# Reshaping a minibinder against a bacterial MmcQ/YjbR protein

The starting design is a 66-residue helical minibinder that rests its third helix against a bacterial DNA-binding protein of the MmcQ/YjbR family.

Target sequence: MNINDLKNYCLNKKGVYIDFPFDDRTITFKIGSKMFALSDIKTGEEKNLKVNLKCNPELAMDLRNIYEGVIPGWHMNKKHWNSVFLNSDIPINEIFKMIDHSYELVFKSLKKSEKAKIEV

Starting binder: MELSKTALRLVKLFAKEMGVSEKDMKDAFYMFQDLIEKLIKEGDSDDDIEDYVRPAYYVWLEKKNQ

The predicted pose of the binder on its target:
Amino acid sequence: MNINDLKNYCLNKKGVYIDFPFDDRTITFKIGSKMFALSDIKTGEEKNLKVNLKCNPELAMDLRNIYEGVIPGWHMNKKHWNSVFLNSDIPINEIFKMIDHSYELVFKSLKKSEKAKIEV
Amino acid sequence: MELSKTALRLVKLFAKEMGVSEKDMKDAFYMFQDLIEKLIKEGDSDDDIEDYVRPAYYVWLEKKNQ
């Protein structure tokens, strides 16, 4: 799984857009005003390619125990964010579920006006 | 010039995590004052503001150390 695969999967979700709010290498995937996925587009080696995803805190701890490729969110709040390595011991369908979970958590947290814009 | 309540809370949190004085962390946080004030005006929660400021801080720190 490469950065283009990540971009394509995230952008196919309703209301998702790309932003670079921090620098020219940290790609963020946003809905409304909020980020649900962040990645470094200049990581160099595909084995080091990871995405930061929001996660329910109990599920986040469980995933870290199951997968070597799931660690506490690098440079993020470690209770609510995981870093997920895209080319690790994690099956690709489980990575997609983790992306879906992050999107759903962030979508639920949006203001009603932001949700309405996405659903129209 | 004064930092917001949200900024001061993050200063204390980050200073403890990084093992630096609150004074030194506060000095660094003036770089993020405009970002934090914008997010407050947009109605973002303290947790949402942290989600933006934390990666912004590490990017700033990485550039400073180059």

Binder residues Y52, P55, A56 and V59 gather around the target's F22, while R54 and Y58 lie against the target loop carrying H75 and M76. The binder's D48 and D51 form salt bridges with target K34 and K54, respectively. All structures here are computed, so every effect on binding is a prediction rather than a measurement. Each variant is built on the best design so far, called the parent.

## 1. What do G43L, R54K and Y58M do together?

They come out far ahead in the prediction, and this variant becomes the parent. In a binder loop, G43 only grazes target K111, whereas leucine supplies a side chain that rests on target S33 and K34. Binder K54 keeps arginine's contact with target M76 but not H75, which M58 still touches.

Elsewhere, binder F32 and L35 join the cluster around target F22, and E50 loses its hydrogen bond to target N77. The added nonpolar packing plausibly helps, though no single substitution can take the credit.

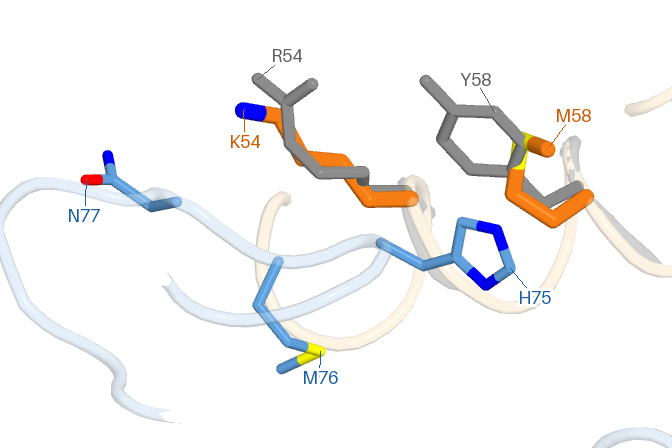
R54K and Y58M beside target H75, M76 and N77, with old side chains gray, new ones orange and target residues blue. Here and below, any dashes link polar atoms that lie close in one sampled model; the discussion ignores those that don't recur across predictions.

## 2. How does A56T fare?

It is predicted to diminish binding, so the parent stays. Alanine on helix 3 sits against target F22, but threonine hardly reaches the ring. Its branched, polar side chain probably fits this spot less well.

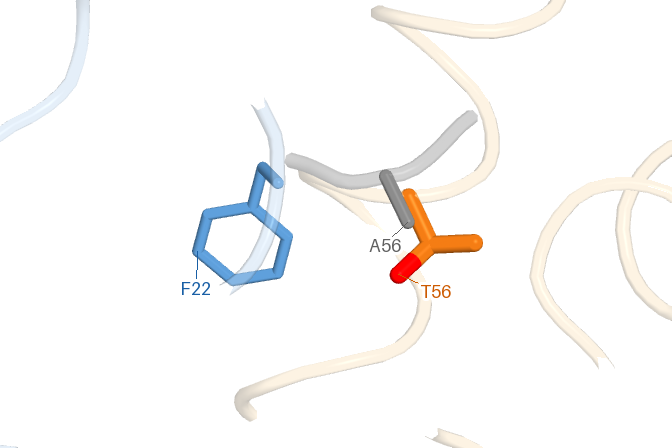
A56T next to target F22.

## 3. What happens with D44W and V59Y?

The variant falls far behind in the prediction. Binder loop residue D44 gives up a salt bridge to target K111, and tryptophan finds no lasting partner. Tyrosine at 59 trades valine's contact with target D23 for F22, T26 and H75, while binder Y52 leaves F22. Either the lost charge pair or the rearranged packing could be responsible.

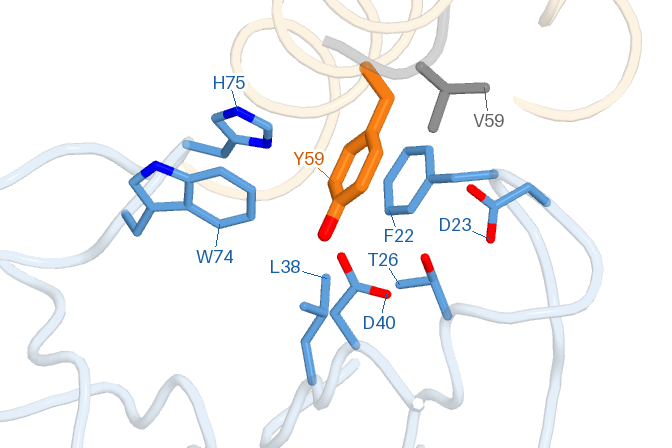
V59Y among target residues including F22, D23, T26 and H75.

## 4. What about E50S, D51W and P55F?

These helix 3 substitutions are predicted to diminish binding sharply. Binder D51 pairs with target K54 and hydrogen-bonds to W81; tryptophan instead spreads over a patch including target F22, M35 and L38. F55 keeps only target F22 of proline's partners, and S50 loses a faint contact with target N77. The binder shifts position, perhaps to accommodate the large rings.

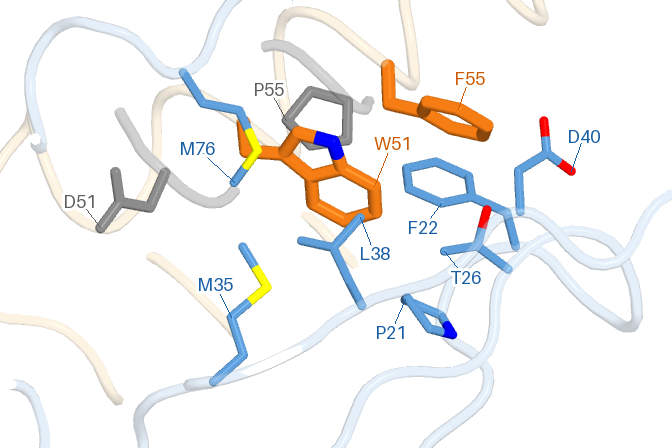
D51W and P55F near target P21, F22, M35, L38 and M76.

## 5. Do E17R and P55I make a difference?

The prediction is about level, and neither is kept. Position 17, on binder helix 1, makes no sustained contact either way. Isoleucine touches the same target residues as proline, F22, L38 and M76, suggesting some tolerance for another aliphatic side chain. Notably, binder D51 loses its salt bridge without an evident net cost.

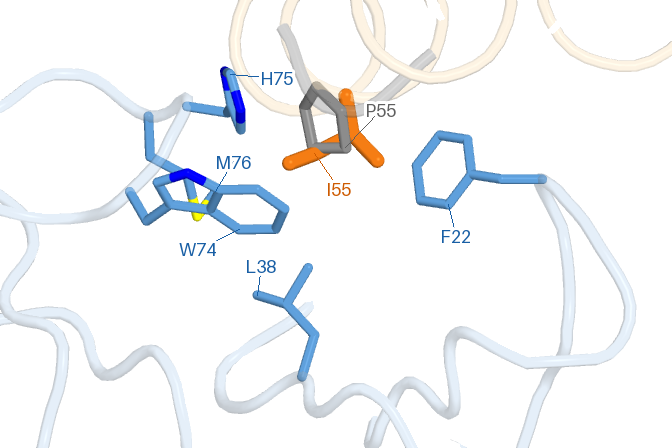
P55I with target F22, L38, W74, H75 and M76.

## 6. What does V59T do alone?

Predicted binding is essentially unchanged, so the parent keeps valine. Threonine preserves the contact with target D23 and adds F22. The two side chains are similar in shape, which may be why either serves.

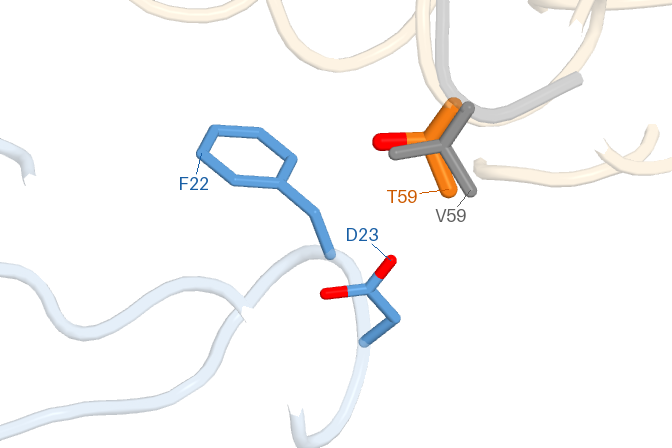
V59T beside target F22 and D23.

## 7. What comes of the reversal M58Y?

It is predicted to boost binding and is carried forward. Both side chains lie against target H75, but a flat aromatic ring may match histidine better than flexible methionine does. Binder Y52 also gains a hydrogen bond to the backbone of target M35. This suggests that variant 1 owes its advance to G43L, R54K or both.

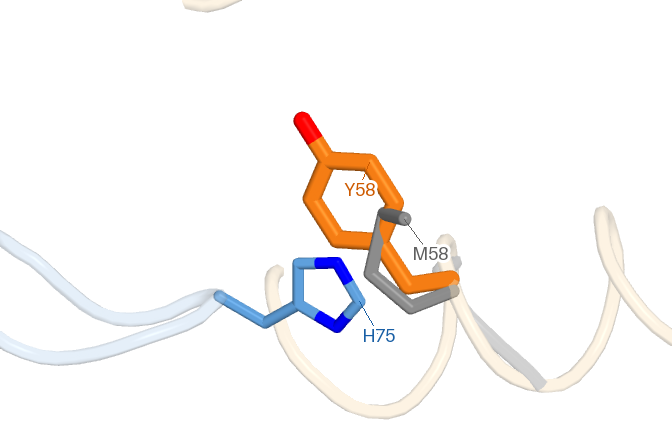
M58Y against target H75.

## 8. Does E62D change the picture?

The variant roughly ties with the parent in the prediction and is set aside. Glutamate, late in helix 3, forms a salt bridge with target K42 that the shorter aspartate lacks. That pairing apparently contributes little.

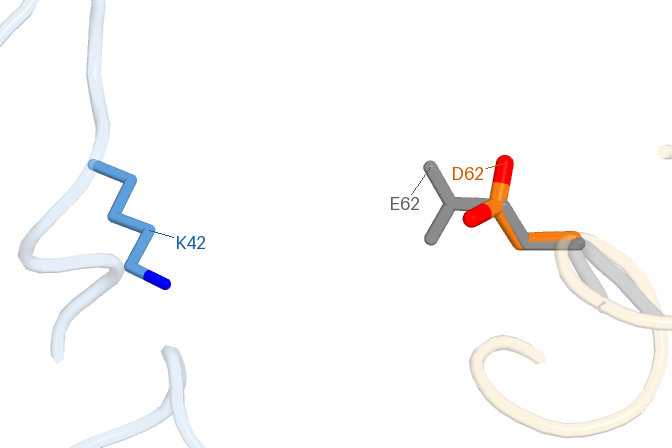
E62D and target K42.

## 9. How do F32I and D51E perform?

They come out far behind in the prediction. On binder helix 2, isoleucine loses phenylalanine's contact with target F22. E51 retains aspartate's interactions with target K54 and W81. The missing aromatic contact is the more visible explanation, although the longer acid could also strain the fit.

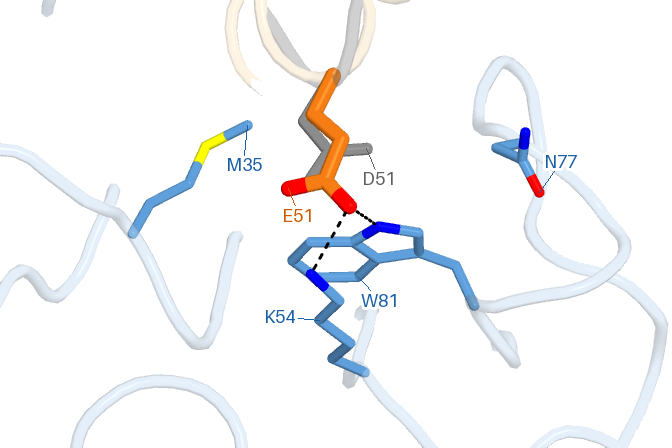
D51E with target M35, K54, N77 and W81.

## 10. Where do V59W and K63E lead?

Predicted binding is greatly diminished. Tryptophan keeps valine's contact with target D23 and adds a hydrogen bond to it, but binder Y52 loses its bond to target M35. Binder K63 only brushes D23, and glutamate makes no stable contact. Bulk at 59 or extra negative charge near D23 might explain the drop.

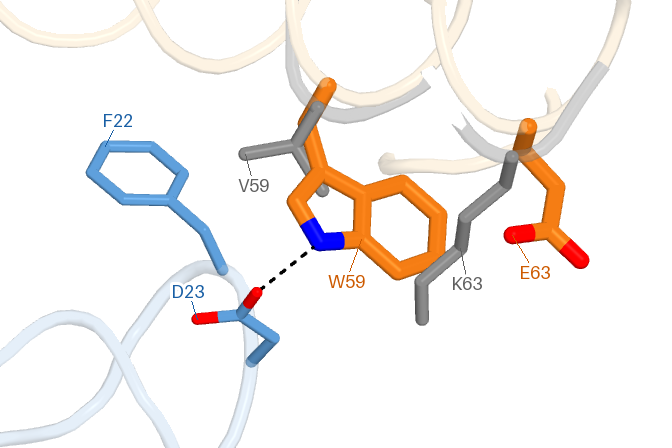
V59W and K63E near target F22 and D23.

## 11. What is the effect of F32K, L43G and V59T?

The prediction puts this variant far behind the parent. Binder K32 still touches target F22 and adds hydrogen bonds to the backbone of P21 and F22, while glycine gives up leucine's packing against target S33 and K34. T59 stays on target D23. Since V59T alone changes little, suspicion falls on removing leucine or placing a charge beside F22.

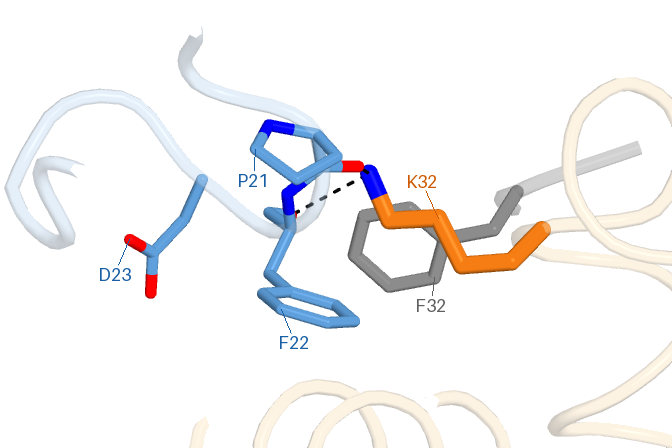
F32K beside target P21, F22 and D23.

## 12. How does the binder respond to E42D, D48L and K54E?

The trio is predicted to diminish binding substantially. Shortening E42, at the end of helix 2, costs hydrogen bonds to target S33 and K111. Leucine cannot replace D48's salt bridge to target K34, and binder D44 loses its own to K111. E54 keeps target M76 and adds H75 despite the charge reversal. The dismantled polar network is a likely cause.

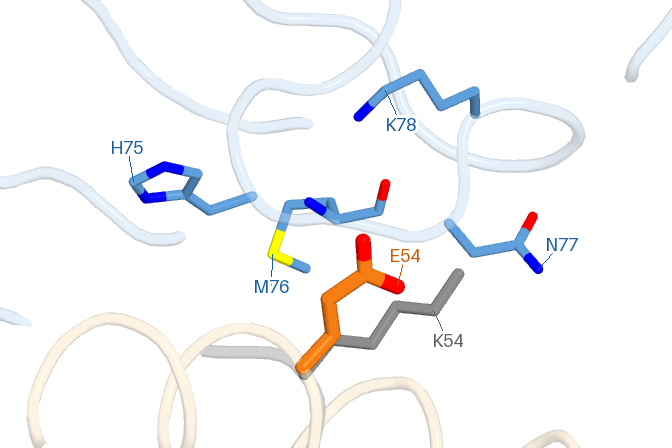
Binder K54E alongside target H75, M76, N77 and K78.

## 13. What follows from E50H and D51L?

The variant lands far behind in the prediction, with no reliable placement on the target, so its contacts are unknown. In the parent, E50 merely skims target N77, while D51 engages target K54 and W81. Leucine can form neither that salt bridge nor that hydrogen bond, which may account for the result.

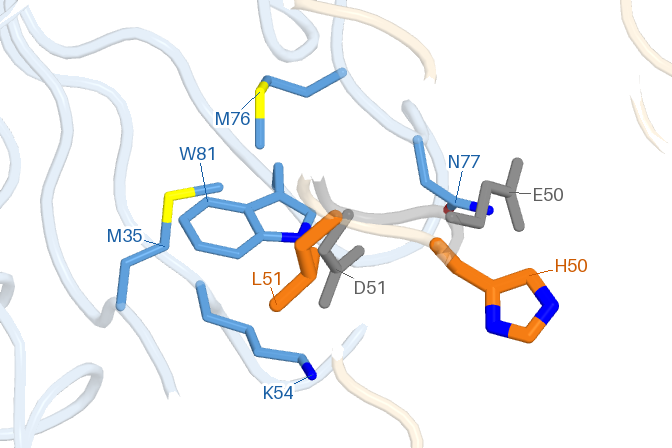
D51L and E50H laid onto the parent's pose, near target M35, K54, M76, N77 and W81.

## 14. What if D34P accompanies V59T?

The pair comes out ahead in the prediction and gives the new parent. Binder position 34, in helix 2, has no persistent target contact before or after. T59 adds target F22 to valine's D23 contact, and binder E50 regains its hydrogen bond to target N77, though some other contacts lapse. V59T is neutral in an earlier parent, so proline may help by reshaping helix 2, but the contacts do not settle this.

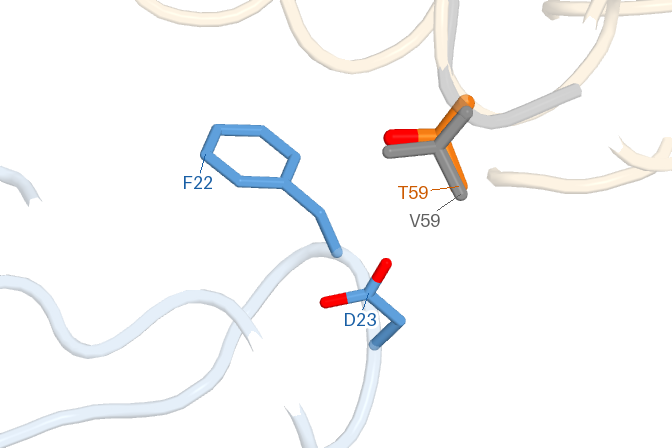
V59T with target F22 and D23.

## 15. How do D51W, K54V and P55L compare with the parent?

They trail it by a wide margin in the prediction. Tryptophan still touches target W81 but forfeits aspartate's polar bonds. Binder V54 exchanges target N77 for W74, and L55 leaves target M76 while reaching T26, L38 and W74. As with the earlier D51W variant, the binder moves and E42 loses its hydrogen bonds, so the new packing seems a poor trade.

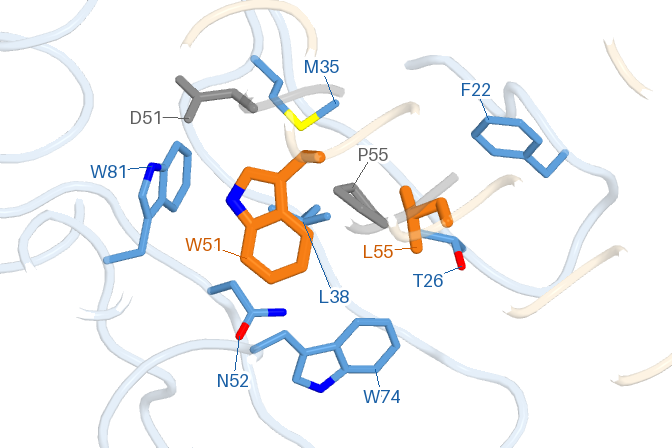
D51W and P55L among target F22, M35, L38, W74 and W81.

## 16. What do L35R and E50I bring?

They are predicted to diminish binding markedly, and the parent stands. On binder helix 2, arginine keeps target P21 and gains a salt bridge to D19, but loses leucine's contact with F22. Isoleucine drops E50's hydrogen bond and packing with target N77. The new charge pair apparently cannot offset these losses.

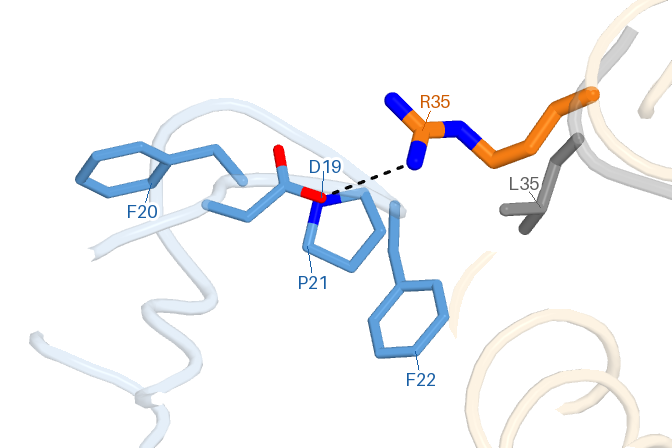
L35R beside target D19, F20, P21 and F22.

## What this target wants from a binder

The best design is variant 14, which carries D34P, G43L, R54K and V59T. It comes out far ahead of the start in the prediction, with a confidently modeled interface.

Final binder: MELSKTALRLVKLFAKEMGVSEKDMKDAFYMFQPLIEKLIKELDSDDDIEDYVKPAYYTWLEKKNQ

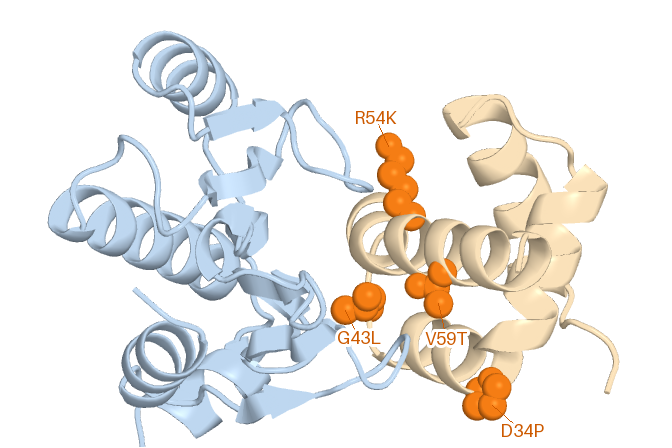
The final complex, with the target pale blue, the binder pale orange and side chains that differ from the start as orange spheres.

The predictions favor a largely nonpolar cradle for target F22: aromatic binder residues at 32 and 52, leucine at 35, proline or isoleucine at 55, a small alanine at 56, and valine or threonine at 59. They prefer tyrosine to methionine at 58, against target H75, and the leading designs place L43 over target S33 and K34.

Around that cradle, the favored designs keep acidic side chains: binder D44, D48 and D51 face target lysines, while E42 and E50 hydrogen-bond to target S33 and N77. Not every salt bridge counts, as E62D suggests.

The predictions argue against threonine at 56 and, less certainly because the substitutions come in groups, against large rings at 51, 55 or 59, positive charges at 32 or 35, and nonpolar replacements for those acids.